User: My target is a bacterial ribulose-phosphate 3-epimerase. Where does my 93-residue minibinder sit on it?

Target: MSAQDIWVAPSLLAADPLNFETESKSVEDAGADLHHVDVMDGHFVPNLTFGIPFVKALKKVSGIPLDVHIMISNPDEMAMEYVKAGADYLLFHVEAATHAHRLTQVIAEAGAKPGLAINPGTSLSLLEPLLPFVKMINVMSVNPGFGGQKFIRESLSRISWLRNEIEKRSLDMRIQVDGGVNKETVGSVVEAGADVLVAGTAVYGASDRKAAIELLKNQNS

Starting binder: GVRIMTNEEFEEELKKLEEALEELRKEALDKDDKEVLEYLEARLERIIKYFEENGNGDDDARLFLQYLIAQLNDAIEEFSYSLEASREAKEEQ

Computed backbone of the complex, before any changes:
């Protein structure tokens, strides 16, 4: 694997909710590549987070692309509302979409970049026929919507499989890893082939957020 | 509906968050980890202030307080797992 340009996408779930605009501007000024927005509907996952009004508000103030990860049970019906709200990348779960191929085409026709997300126990074979139609795959390295989870080491082989598929088929896409990414896990994740890192407290909790982002990006040295 | 916690329940949850952060402060933290802990402590301080100002407020303010508590708890747990991962990496060396 040759050196890759690493993107860092700080997760707004780890930001101070009383300060979202200031928090988002701070990580943007610190060199973040994307704002990672986790949308949860209380049905696909047992938590309820950011919705369409939040994405609209963030888009108005953001100087970098929005990486919107929808953990919802009805993406065929609702994904386009998040695209209309301002999502630059729209990632939906392969487990939740009845018509995933169609949805990737509709997202792309609207000018956004379609992506897929996959839970830790879902077969990679569900992604295989869809890879030519997406720009990003989110590999969940924790189960989405549950708090206090440890990085799932078995995610590393799933990342490596995707990297091999990208190279074998000359695909134009990135591999995002979401859950438990920090200074201790990032080396393994990048070595396995990920090039978009979703990080929470490792970035938002740092007093020098620029240094924290640079640490995550400089794993190919 | 969504059940709104009582003020006694809010106080109990805030105390649990305070205790969790105090336990983490007892760990052997490097400089970067101490800074993360201070960020989380500052968030708790703002939530306590929000509760003092809005604990007798309407249902929307009280539901938002529940959200603030839940999000800080998740951040504390994420940080705790980061510290555990650091310890495990050192033990493997």

Model: The binder's second and third helices cover a patch of target loops and helices, including Ala14 to Glu23, Gly147 to Lys150, Lys183, Glu184 and Thr201 to Ser207. Every structure and binding effect here comes from computation, not experiment.

User: In helix 2, binder Tyr39 hydrogen-bonds to target Glu23 and the Asp16 backbone, and rests against Glu23, Tyr204 and Gly205. Is tyrosine 39 to threonine better, worse or a tie?

Model: Far worse, by prediction. The mutant cannot be placed reliably on the target, probably because threonine is too short to span those contacts.

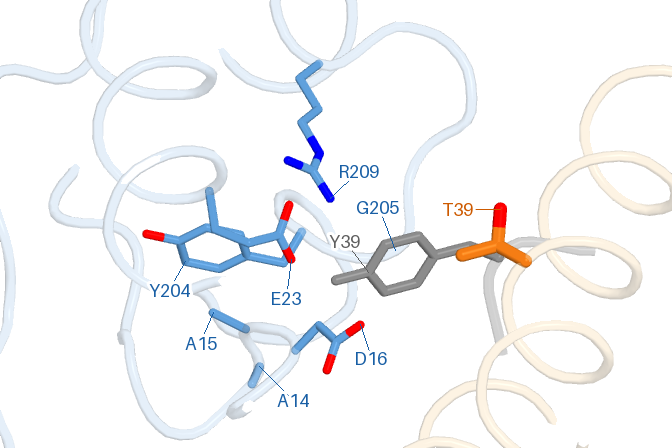
Tyrosine 39 (gray) to threonine (orange), with target residues in blue, including Asp16, Glu23 and Tyr204. Throughout, dashed lines are the polar contacts of just the one model drawn; only those that persist from model to model count as bonds in the text.

User: In helix 3, Tyr81 lies along target Gly148, Gln149 and Lys150, hydrogen-bonding to the Gly148 backbone. Should tyrosine 81 to glutamine be considered a downgrade?

Model: No, it is modelled as a lateral move. Glutamine keeps only the Lys150 contact, suggesting the others add little here.

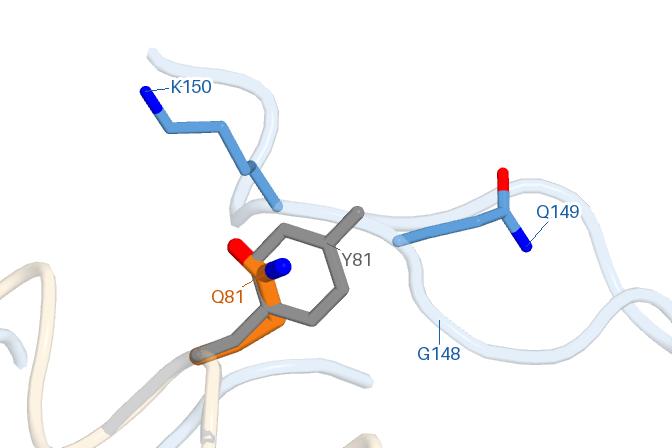
Tyrosine 81 to glutamine, beside target Gly148, Gln149 and Lys150.

User: Asp33 in helix 2 forms a salt bridge with target Lys183. How does aspartate 33 to glutamine compare?

Model: It is expected to match the working design, still the starting sequence. Gln33 has no lasting partner and binder Glu78 loses a hydrogen bond to target Thr201, but binder Asp32 takes over the bridge, perhaps compensating.

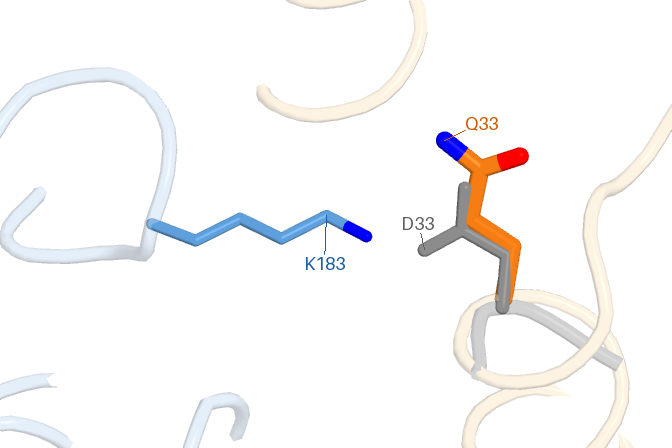
Aspartate 33 to glutamine, near target Lys183.

User: Back at the ring lying along target Gly148 to Lys150, would tyrosine 81 to leucine be an upgrade?

Model: No, the prediction is a wash. Leucine keeps the packing without the hydrogen bond, which again looks dispensable.

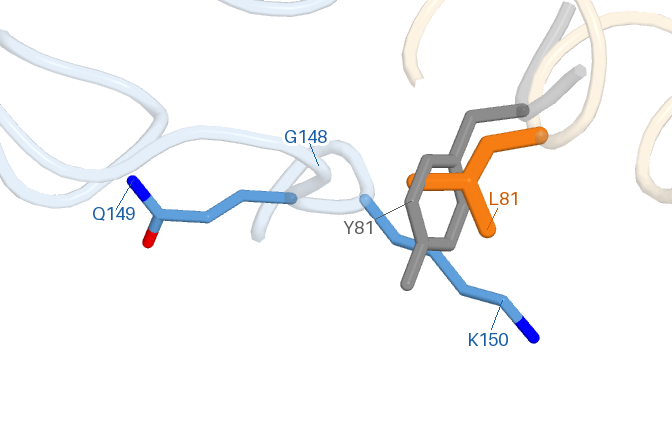
Tyrosine 81 to leucine, beside target Gly148, Gln149 and Lys150.

User: Phe64 in helix 3 touches target Leu18. Would phenylalanine 64 to tyrosine give me a better binder?

Model: No, an equivalent one, as modelled. A hydrogen bond to the target's Pro17 backbone replaces the Leu18 contact, apparently an even trade.

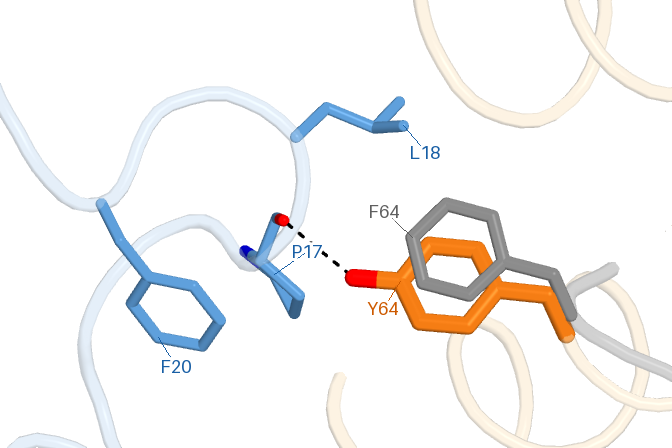
Phenylalanine 64 to tyrosine, near target Pro17 and Leu18.

User: Ala85 in helix 3 sits against target Glu184. Does alanine 85 to lysine impair binding?

Model: Yes, predicted binding is impaired. Despite its opposite charge, lysine only grazes Glu184. Binder Tyr67 gains target Thr49, but binder Asp33 loses its bridge and Tyr81 loses packing against target Gly148 and Gln149. The extra bulk may shift the binder.

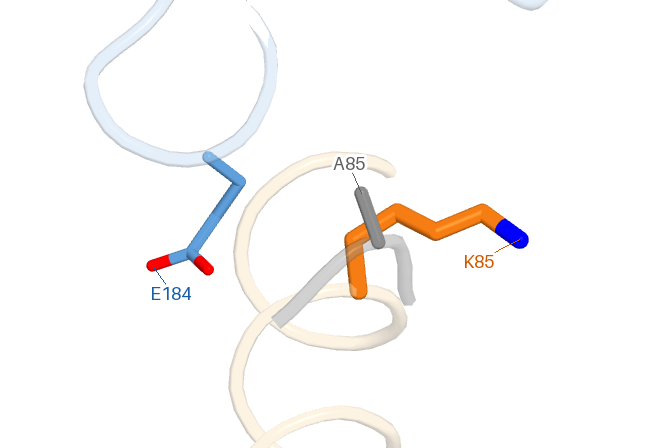
Alanine 85 to lysine, near target Glu184.

User: Glu77 in helix 3 contacts target Gly148. Tag glutamate 77 to methionine as better, worse or a tie.

Model: Better, by prediction, so this mutant becomes the working design. Methionine settles against target Gly147, and an uncharged chain may suit that glycine loop better. Elsewhere in the binder, Asp32 replaces Asp33 in bridging target Lys183, Asp30 nears the like-charged target Glu184, and Tyr81 loses packing against target Gly148, so the cause may not be purely local.

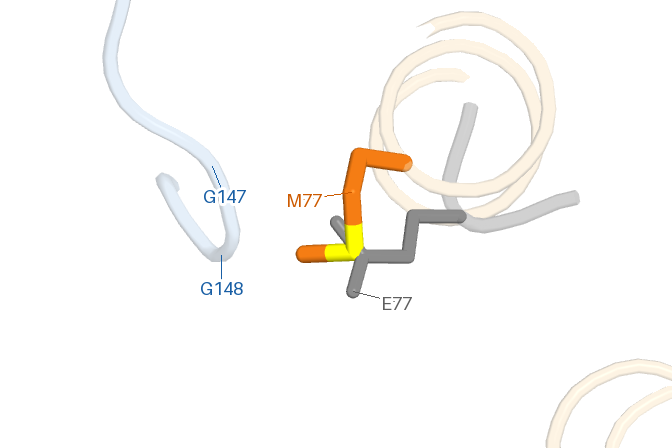
Glutamate 77 to methionine, beside target Gly147 and Gly148.

User: Glu35 in helix 2 now hydrogen-bonds to both backbone and side chain of target Ser207. Is glutamate 35 to threonine a downgrade?

Model: Yes, a large predicted downgrade. Threonine still touches Ser207 but makes neither bond. Binder Val36 and Tyr81 also lose hydrogen bonds to the backbones of target Gly205 and Ser141, respectively. Glutamate's reach probably anchors this edge.

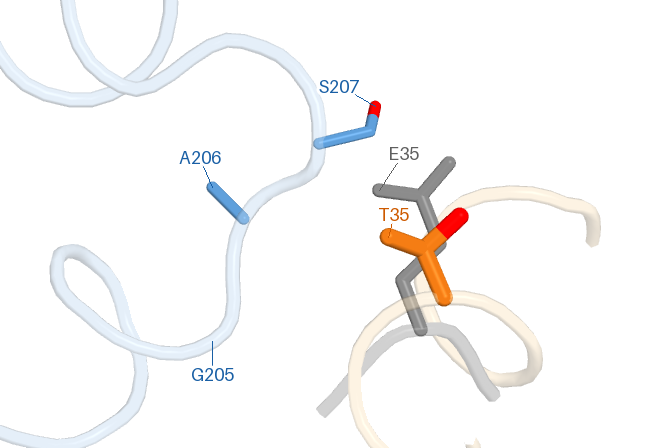
Glutamate 35 to threonine, near target Gly205 and Ser207.

User: Glu78 in helix 3 contacts target Gly200 and hydrogen-bonds to Thr201's backbone and side chain. Evaluate glutamate 78 to aspartate.

Model: It probably matches the working design in computed binding. The shorter acid keeps both Thr201 bonds, which seems sufficient, although it leaves Gly200 and binder Tyr81 sheds contacts.

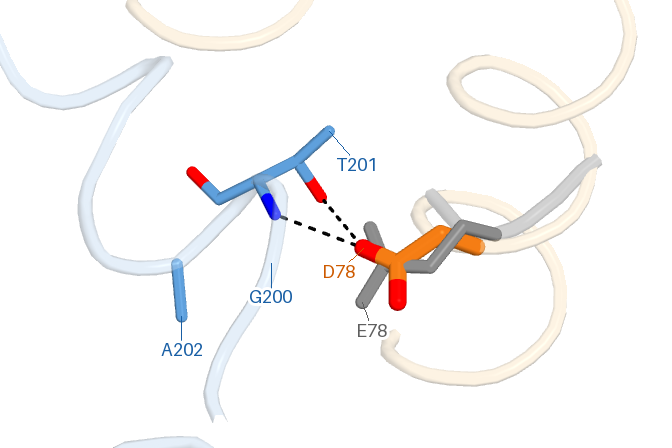
Glutamate 78 to aspartate, beside target Gly200 and Thr201.

User: Suppose the substitution is tyrosine 39 to aspartate, replacing the ring that spans target Asp16, Glu23, Tyr204 and Gly205. An upgrade?

Model: No, a severe predicted downgrade, with no dependable binding arrangement. Aspartate removes the ring, and the target's Asp16 and Glu23 may also repel it.

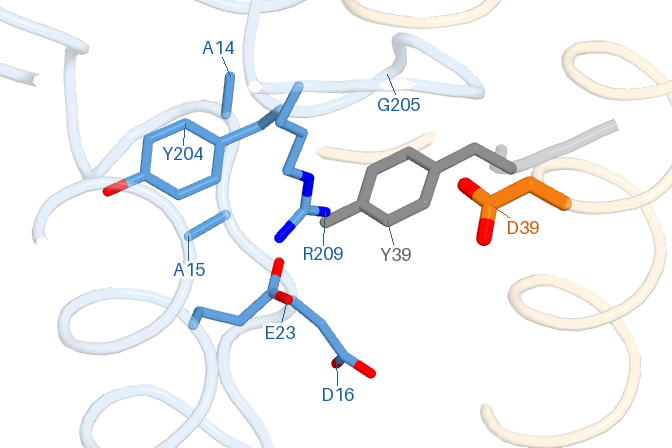
Tyrosine 39 to aspartate, near target Asp16, Glu23 and Tyr204.

User: Glu88 in helix 3 initially bridged to target Lys150 but now only brushes it and Phe151. Would ordering glutamate 88 to leucine give me a better binder?

Model: Yes, a better one is predicted, and Leu88 joins Met77 in the working design. Leucine makes no persistent target contact, so the contacts do not explain the gain.

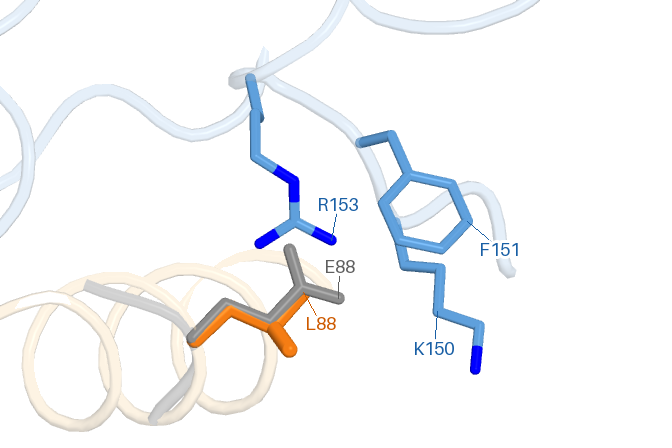
Glutamate 88 to leucine, near target Lys150, Phe151 and Arg153.

User: Next door, Ala89 skims target Glu184 and Thr185. Does alanine 89 to valine impair binding?

Model: No, modelled binding is about the same. Valine rests against Thr185, apparently adding little, and is not carried forward.

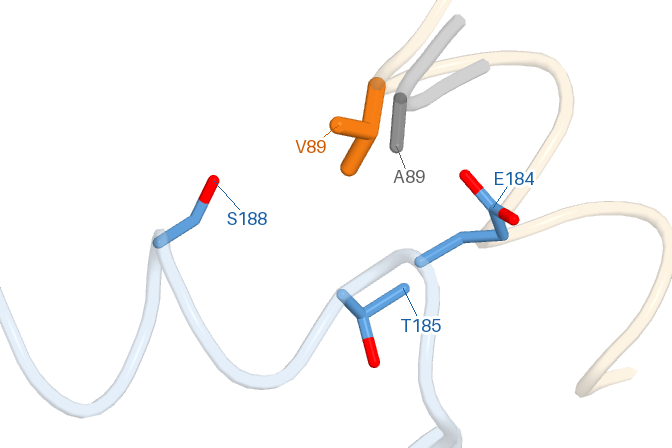
Alanine 89 to valine, near target Glu184 and Thr185.

User: Binder Glu78 still holds target Gly200 and Thr201. Is glutamate 78 to glutamine better, worse or a tie?

Model: Worse, as computed. Glutamine loses the Thr201 bonds and only grazes target Ala14 and Gly200. Since aspartate is tolerated, the carboxylate probably matters more than length.

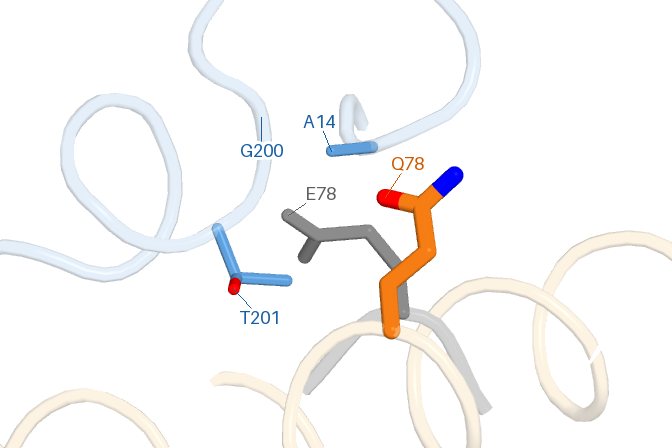
Glutamate 78 to glutamine, near target Ala14, Gly200 and Thr201.

User: Binder Tyr39 retains its bonds to target Asp16 and Glu23 and its packing against Tyr204 and Gly205. Should tyrosine 39 to leucine count as a downgrade?

Model: Yes, a predicted downgrade. Leucine keeps only Gly205, and binder Glu35 loosens its hold on target Ser207. Binder Arg43 gains a bridge to target Glu23 but approaches the positive Arg209. Hydrophobic bulk seems to replace only part of tyrosine's role.

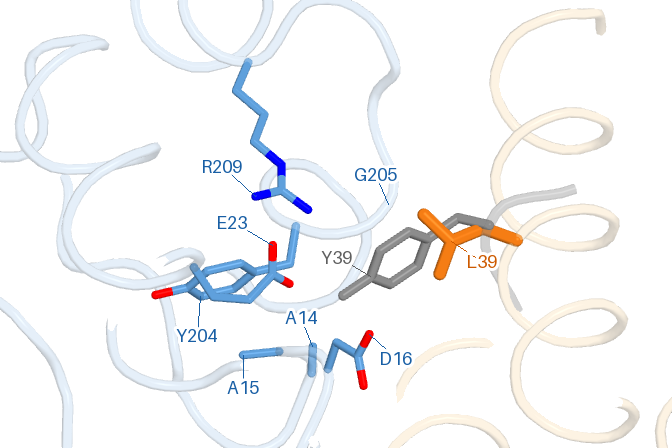
Tyrosine 39 to leucine, near target Glu23, Gly205 and Arg209.

User: Tyr67 in helix 3 leans on target Pro17. How does tyrosine 67 to leucine compare?

Model: It is expected to match the working design. Leucine has no stable target contact, suggesting this ring contributes little.

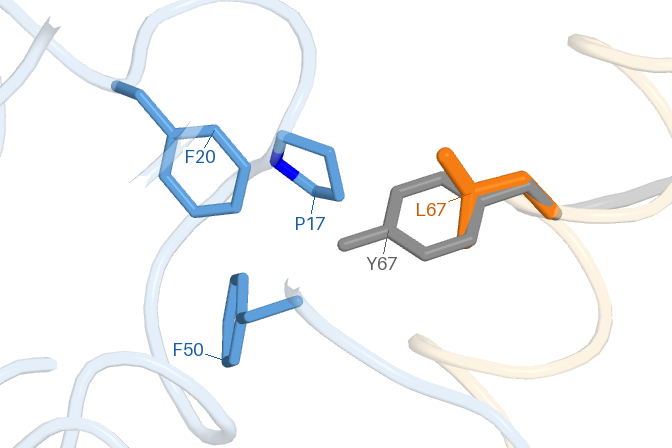
Tyrosine 67 to leucine, near target Pro17, Phe20 and Phe50.

User: Asp32 in helix 2 lies against target Lys183 and forms a salt bridge with it. Would aspartate 32 to leucine be an upgrade?

Model: No, a modelled downgrade. Leucine touches Lys183 but cannot pair with its charge. Binder Asp33 resumes the bridge, apparently without making up the loss.

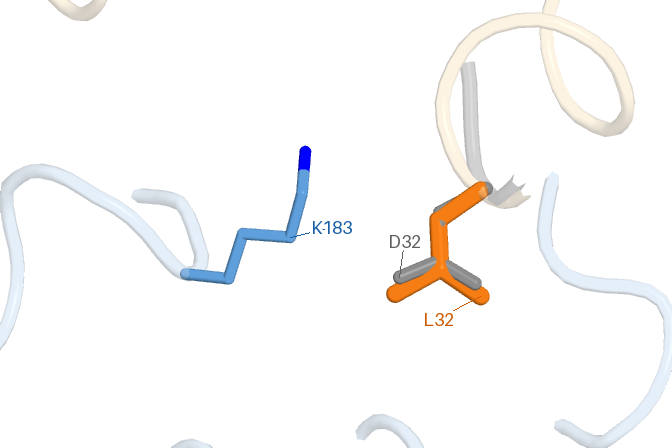
Aspartate 32 to leucine, beside target Lys183.

User: Which design comes out best?

Model: The one combining glutamate 77 to methionine with glutamate 88 to leucine. Its predicted binding is far better than the starting design's, with a confidently modelled interface.

Final binder: GVRIMTNEEFEEELKKLEEALEELRKEALDKDDKEVLEYLEARLERIIKYFEENGNGDDDARLFLQYLIAQLNDAIMEFSYSLEASRLAKEEQ

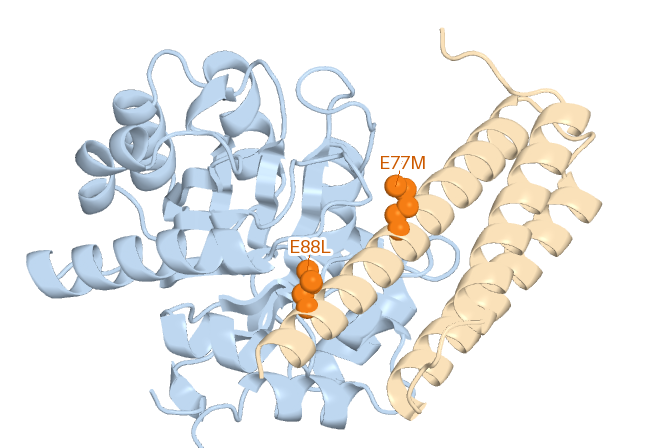
The final complex, with the target pale blue, the binder pale orange, and binder Met77 and Leu88 as orange spheres.

User: What does this target want from a binder?

Model: The predictions favor tyrosine at 39, packing and hydrogen-bonding among target Asp16, Glu23, Tyr204 and Gly205. They also favor well-placed binder acids: Glu35 for target Ser207, glutamate or aspartate at 78 for target Thr201, and Asp32 for target Lys183. Methionine at 77, by the target's glycine loop, and leucine at 88 are both preferred to glutamate.

Binder positions 33, 64, 67, 81 and 89 tolerate the substitutions tried without gaining from them. The predictions argue against smaller residues at 39, threonine at 35, glutamine at 78, leucine at 32 and lysine in place of the small Ala85.